# Fitting a minibinder to the Panacea domain of a SocA-like antitoxin

How do you cover a patch of aromatic side chains when both acids and bases lie around it? A binder has to bury the hydrophobic surface without leaving nearby charges stripped of water and unpaired. That was the problem posed by this mostly helical site on the antitoxin SocA-like Panacea domain-containing protein from Gammaproteobacteria. Nothing here was measured: structures and outcomes alike were predicted.

Target sequence: MHINQAGDYIILKLTEAFDEFNHLKLHKLLYYAQAWYLAFYGKKLFAEDFQAWIHGPINRTLYDRFVSTKSLYSDIERDDISPEFELNALSVQNRNHLDTILETDAKFSGVQLEEMTHKETPWIEARKGYRSSQRCEEPINAVVMREYYAARLKVNNDK

Starting minibinder, 94 residues: DEELVPLFESGEDADGNPHLTVTMVPRSEVSDEERRTFAESAVAFVRANRRSPDPDIRQIARLARALLLRHIRDAGDEFLADIFERLAAIPVNQ

Predicted starting complex, target first:
Amino acid sequence: MHINQAGDYIILKLTEAFDEFNHLKLHKLLYYAQAWYLAFYGKKLFAEDFQAWIHGPINRTLYDRFVSTKSLYSDIERDDISPEFELNALSVQNRNHLDTILETDAKFSGVQLEEMTHKETPWIEARKGYRSSQRCEEPINAVVMREYYAARLKVNNDK
Amino acid sequence: DEELVPLFESGEDADGNPHLTVTMVPRSEVSDEERRTFAESAVAFVRANRRSPDPDIRQIARLARALLLRHIRDAGDEFLADIFERLAAIPVNQ
Repeated sequence: MHINQAGDYIILKLTEAFDEFNHLKLHKLLYYAQAWYLAFYGKKLFAEDFQAWIHGPINRTLYDRFVSTKSLYSDIERDDISPEFELNALSVQNRNHLDTILETDAKFSGVQLEEMTHKETPWIEARKGYRSSQRCEEPINAVVMREYYAARLKVNNDK
Repeated sequence: DEELVPLFESGEDADGNPHLTVTMVPRSEVSDEERRTFAESAVAFVRANRRSPDPDIRQIARLARALLLRHIRDAGDEFLADIFERLAAIPVNQ
């Protein structure tokens, strides 16, 4: 599915619950949507890889959509939903997946989710060769994501 | 095309740490009794691990709970309705 459709769905669900959230948190929830989709279904939910920014995983397309009006720390509101958004265009499986991610991780702040990603192999590996405060836009490898998040749900290897 | 359902197997890794395996399989490939057995494994894992001192294990418990609740509810699954109620009653620090 397109990242903007998933983003609009999350905005809709969080604003319906009167939950305040910022641009950073939107990226992290979508990152975990990709991560667990790779783990469960063996394929990408979004075609574009996330980038290994200092602020954790960021989707470039979603960032560029908001950058002129909203920093990563700006609140996202119901009016930020695209006029083209159609809830019924989303498959039942994709809506269920996004709802699962929201129930799992939406209680965390964007900063808390960022800190979680900083401790996880996919972001760490993508930043290999960069200092911790160095700007980095390297793609986070989807194969590394699949292996890492699937291992948290499967029998560990017996090496 | 075909609806995928979660199958859960709980256990411990080689170090004795709690572990949960989730496999997504086509609904047609599993019996109702198998679905119940695997769903009971998820309930047991969530009850045992919702307050684990390990934050990764707590996250897995929340994920398993959310995945199974959503699957049962959205499928309109009357066979597992009792499991839905039991699982929804488990607090997982929302």

The binder met the target mainly through its second helix and second strand. Each trial was built on, and compared with, the best design up to that point, called the current lead.

## The helix and its polar neighbours

Trial 1 combined T21→E/R70→N. On the binder's strand, T21 had rested against target K154, while R70 on the helix had touched target D99 and formed a salt bridge with E103. Predicted binding was stronger, and the pair became the current lead. E21 only grazed target L153 and K154, N70 hydrogen-bonded to target T100 and E103, and binder R73 picked up a salt bridge to target D99. The shorter amide may have made room for that arginine, but neither edit was tested alone.

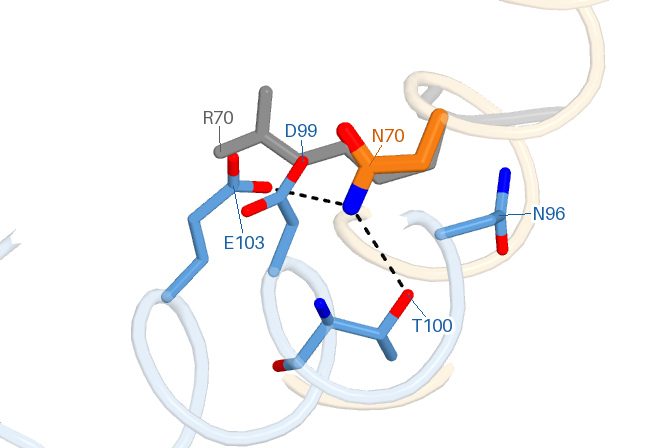
R70→N, with the old side chain in gray, the new one in orange, and target N96, D99, T100 and E103 in blue. Dashes in these pictures mark polar contacts in a single prediction; the text follows the consensus of the predictions, so the two can differ.

Trial 2 made the edit A66→P, where the helix's alanine sat against target T100. The variant ranked far worse, and no reliable binding arrangement emerged. Proline lacks a backbone amide hydrogen and can bend a helix, which may have upset the fit in this particular sequence.

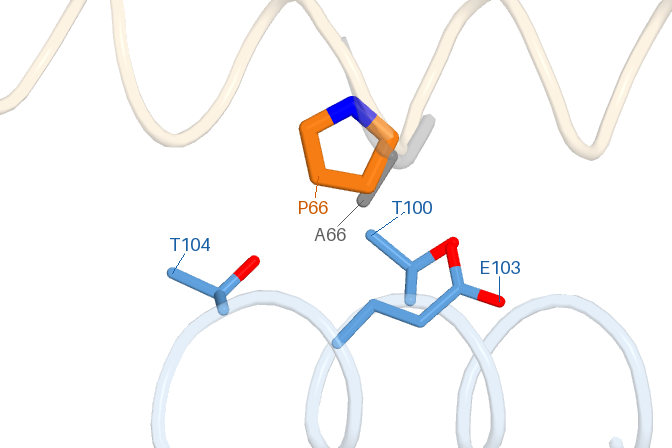
A66→P beside target T100, E103 and T104.

In trial 3, D56→N removed the charge from a helix residue that had formed a salt bridge with target R152. Predicted binding was essentially unchanged, so D56 stayed. N56 still lay against R152 and hydrogen-bonded to it, and binder V22 gained contact with target L153. A neutral polar partner apparently served about as well as the ion pair.

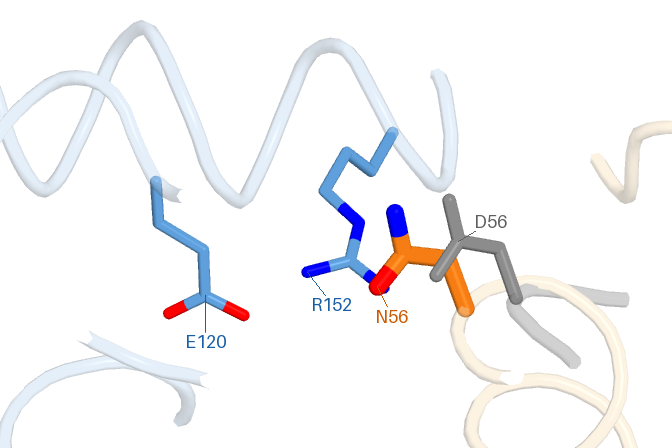
D56→N with target E120 and R152.

## The strand and the hydrophobic patch

Trial 4 paired V22→I/A66→P. The strand's valine had only brushed target F40 and the stretch from L153 to N156, and the alanine had touched target T100. The pair ranked level with the current lead and was not kept. I22 leaned on target L153 and made a backbone hydrogen bond with it, P66 met target T100 and E103, and binder I57 and I60 reached target V155. Meanwhile, binder H19 lost its contact with target K154, and binder Q59 and R62 lost hydrogen bonds to target D105 and T104, respectively. Since proline alone had brought a large predicted loss, isoleucine seems to have compensated, perhaps by supporting a shifted fit.

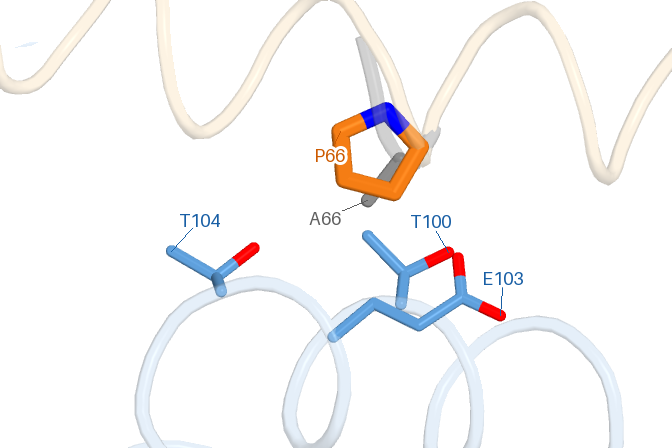
The A66→P edit of this pair, near target T100, E103 and T104.

Trial 5 placed lysines on the helix with I60→K/R73→K. I60 had nestled against target W36 and L153, and R73 had paired with target D99. Predicted binding was much weaker, with no dependable placement of the binder. Burying a charge against hydrophobic residues seemed the likelier cause, although the two edits were not separated.

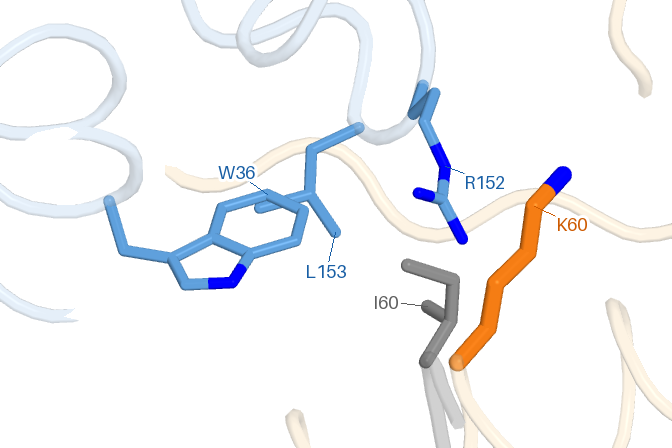
I60→K laid onto the earlier design's pose, with target W36, R152 and L153.

Trial 6 tested E21→W on the strand, where glutamate had made only glancing contact with target L153 and K154. The ranking hardly moved, and E21 remained. Tryptophan lay along K154 and binder V22 settled against target L153, but binder R73 lost its salt bridge to target D99. These changes may have cancelled, or the position may have been too peripheral for extra bulk to matter.

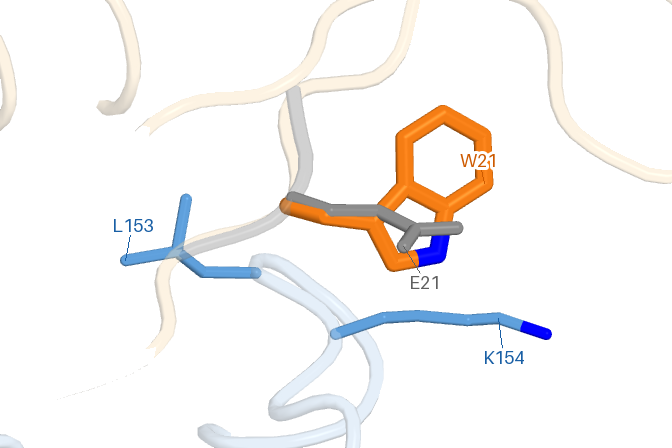
E21→W next to target L153 and K154.

## Along the helix face

In trial 7, A66→L enlarged the binder side chain facing target T100. This variant scored far below the current lead and could not be placed with confidence. Leucine suits helices well, so crowding at a close approach to the target was a more plausible cause than a damaged helix.

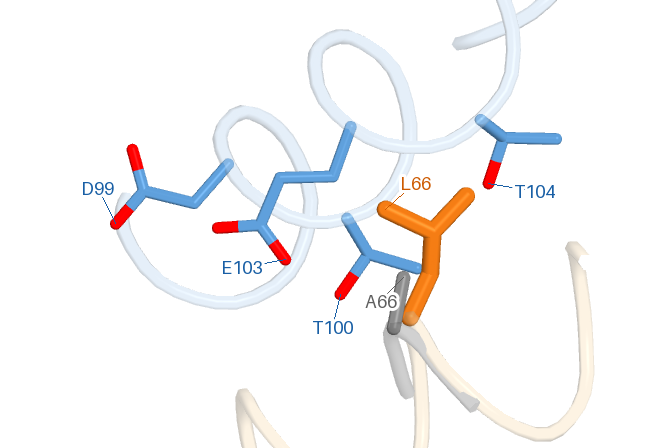
A66→L overlaid on the earlier design's pose, among target D99, T100, E103 and T104.

Trial 8 used D56→Y to replace the aspartate paired with target R152. There was no clear predicted gain or loss, and the edit was dropped. The ring rested against R152, and binder V22 again gained contact with target L153. Together with the asparagine result, this suggested that position 56 could engage the arginine in several ways without needing a negative charge.

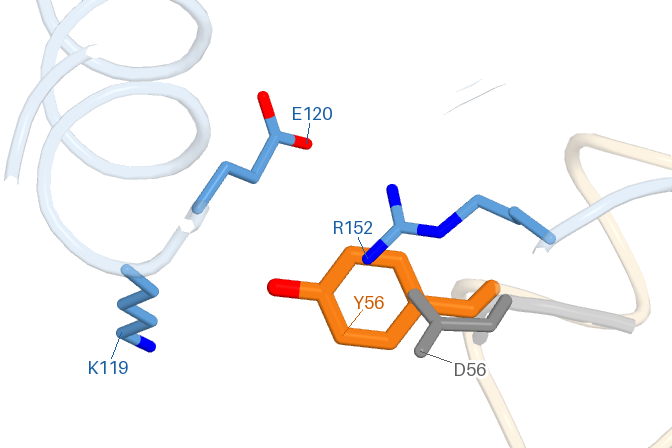
D56→Y near target K119, E120 and R152.

Trial 9, L63→A, shortened a helix leucine that had sat among target W36, F40 and T104. The result was a large predicted loss, with no trustworthy model of the complex. A methyl group probably could not fill the space against those aromatic rings, leaving the hydrophobic patch poorly covered.

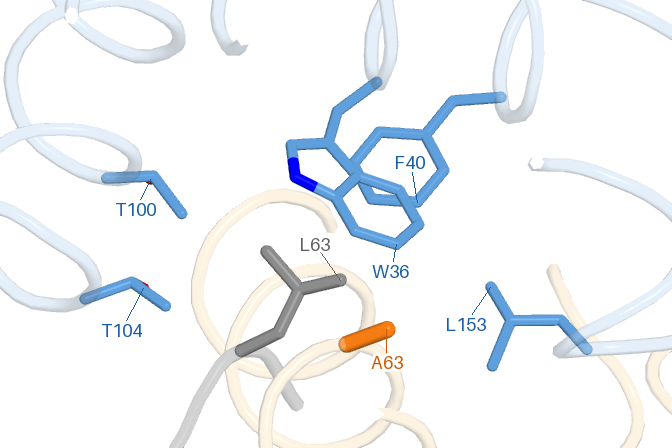
L63→A with target W36, F40, T100, T104 and L153.

Trial 10 put A66→K at the binder's contact with target T100. The edit was predicted to weaken binding greatly, and no convincing bound arrangement was found. Lysine might in principle have reached the target's nearby acids, but like leucine it probably needed more room than the position offered.

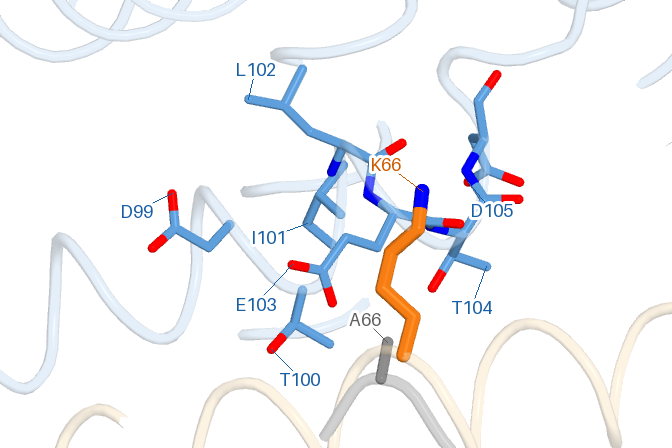
A66→K superimposed on the earlier design's pose, alongside target residues D99 through D105.

## The strand edge and the charged rim

Trial 11 introduced H19→Y on the strand, where histidine had touched target K154. It ranked better and became the current lead. The tyrosine held no consistent contact with the target in this model, and binder R73 lost its salt bridge to target D99. The contacts therefore did not explain the predicted gain.

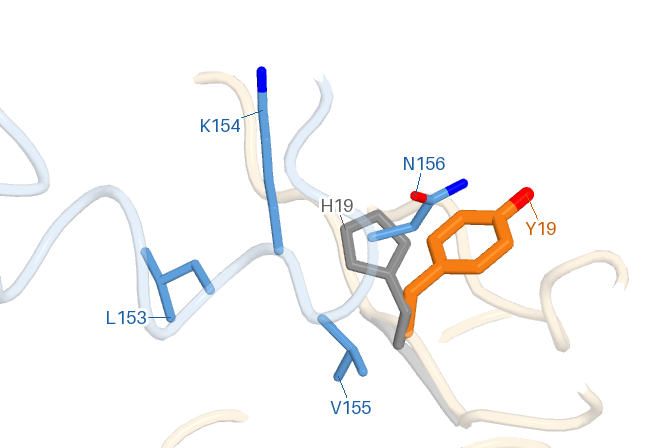
H19→Y with target L153, K154, V155 and N156.

In trial 12, Q59→R replaced a helix glutamine that had hydrogen-bonded to target D105 and R152. The edit was predicted to strengthen binding and was carried forward. Arginine lay against target Y32 and formed salt bridges with target D105 and E120. Elsewhere, binder A66 gained contact with target E103 and binder R73 regained its bridge to target D99, while binder I60 lost touch with target R152. A long, positively charged side chain plausibly suited a spot where acids flanked an aromatic ring.

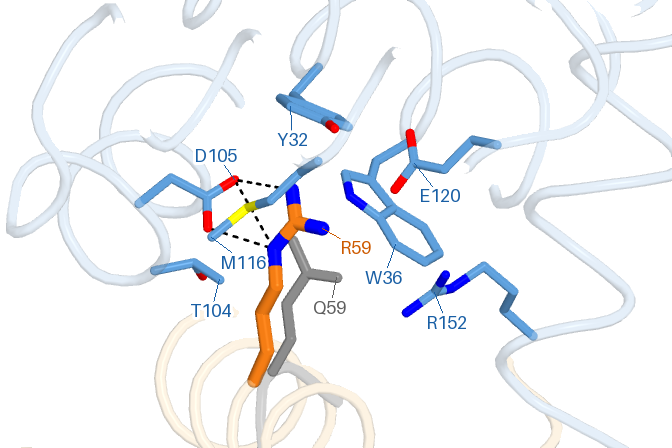
Q59→R among target Y32, W36, D105, E120 and R152.

Trial 13 combined E21→Q/N70→F. In the current lead, binder E21 now formed a salt bridge with target K154, and N70 hydrogen-bonded to target T100 and E103. Predicted binding stayed about the same, so neither edit was retained. Q21 still touched K154 without the charge pairing, F70 spread across target N96, D99, T100 and E103, and binder R65 gained a salt bridge to E103. The new contacts may have offset the lost polar bonds, though each edit's own effect remained unknown.

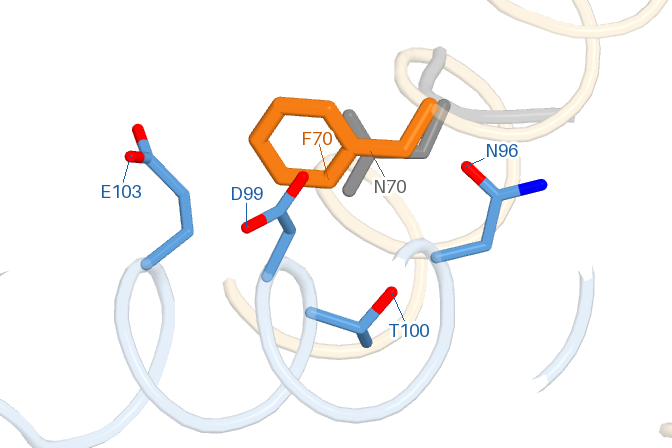
N70→F against target N96, D99, T100 and E103.

Trial 14 changed the helix with R59→A/L63→F. The arginine had engaged target Y32, D105 and E120, and the leucine had contacted target W36, F40 and T104. The pair ranked far worse and gave no reliable pose. Alanine could not supply the salt bridges, and a rigid phenyl ring may have fitted the leucine's space badly. Either or both could have been responsible.

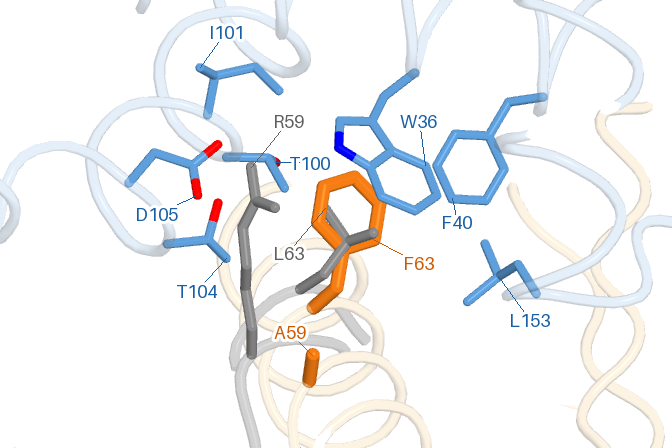
R59→A/L63→F with target W36, F40, T104, D105 and L153.

Trial 15 made the edit R62→W. This helix arginine had hydrogen-bonded to the backbone of target T104 and lain against T104, K107 and F108, despite sharing K107's positive charge. The variant scored far below the current lead. Tryptophan kept only the contact with K107, which suggested that the backbone bond and the fit against F108 were worth more than any relief of charge repulsion.

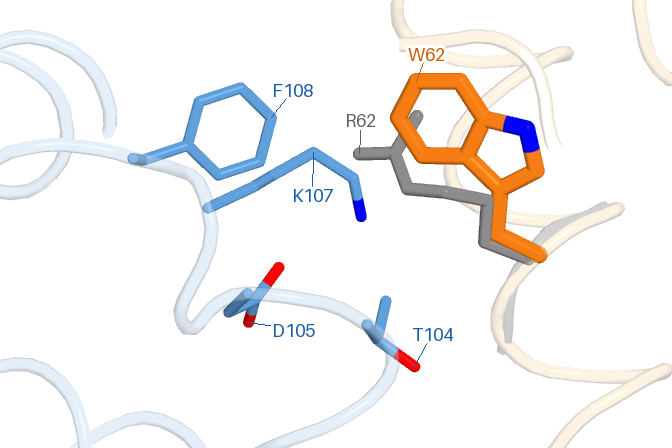
R62→W beside target T104, D105, K107 and F108.

## The whole interface

The best design overall came from trial 12 and carried H19→Y/T21→E/Q59→R/R70→N. It ranked far better than the start, and its interface was predicted with confidence.

Final sequence: DEELVPLFESGEDADGNPYLEVTMVPRSEVSDEERRTFAESAVAFVRANRRSPDPDIRRIARLARALLLNHIRDAGDEFLADIFERLAAIPVNQ

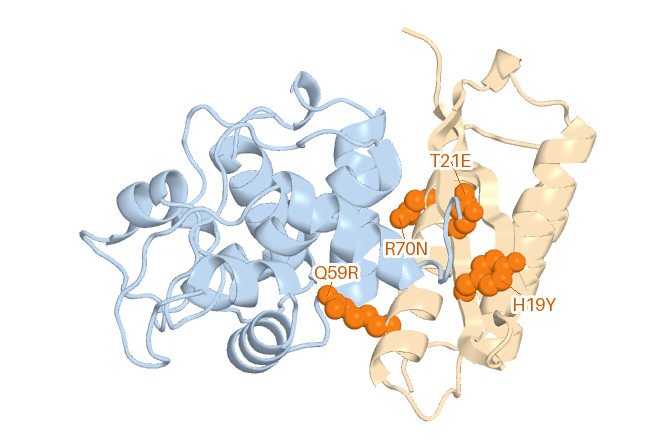
The final complex, with the target in pale blue, the binder in pale orange, and side chains that differ from the start as orange spheres.

The predictions favored a binder helix with aliphatic side chains at 60, 63 and 67, covering target W36, F40 and L153. Beside these, they favored arginine at 59 for target Y32, D105 and E120, and arginine at 62 for the target's T104 backbone and F108. Binder position 66 was best kept small, with proline tolerated only alongside V22→I.

The binder's strand completed the cover. V22 and M24 lay against target F40, L20 made backbone hydrogen bonds with target L153 and K154, and both Y19 and E21 touched K154 in the final model. Tyrosine was favored over histidine at 19, for unclear reasons. Binder positions 21, 56 and 70 were more permissive, accepting polar or aromatic side chains in the combinations tried.

The changes to avoid, by these predictions, were a long side chain at 66, a shortened one at 63 and tryptophan at 62. On the weaker evidence of paired edits, the same went for a charge at 60 and for removing R59 while enlarging L63.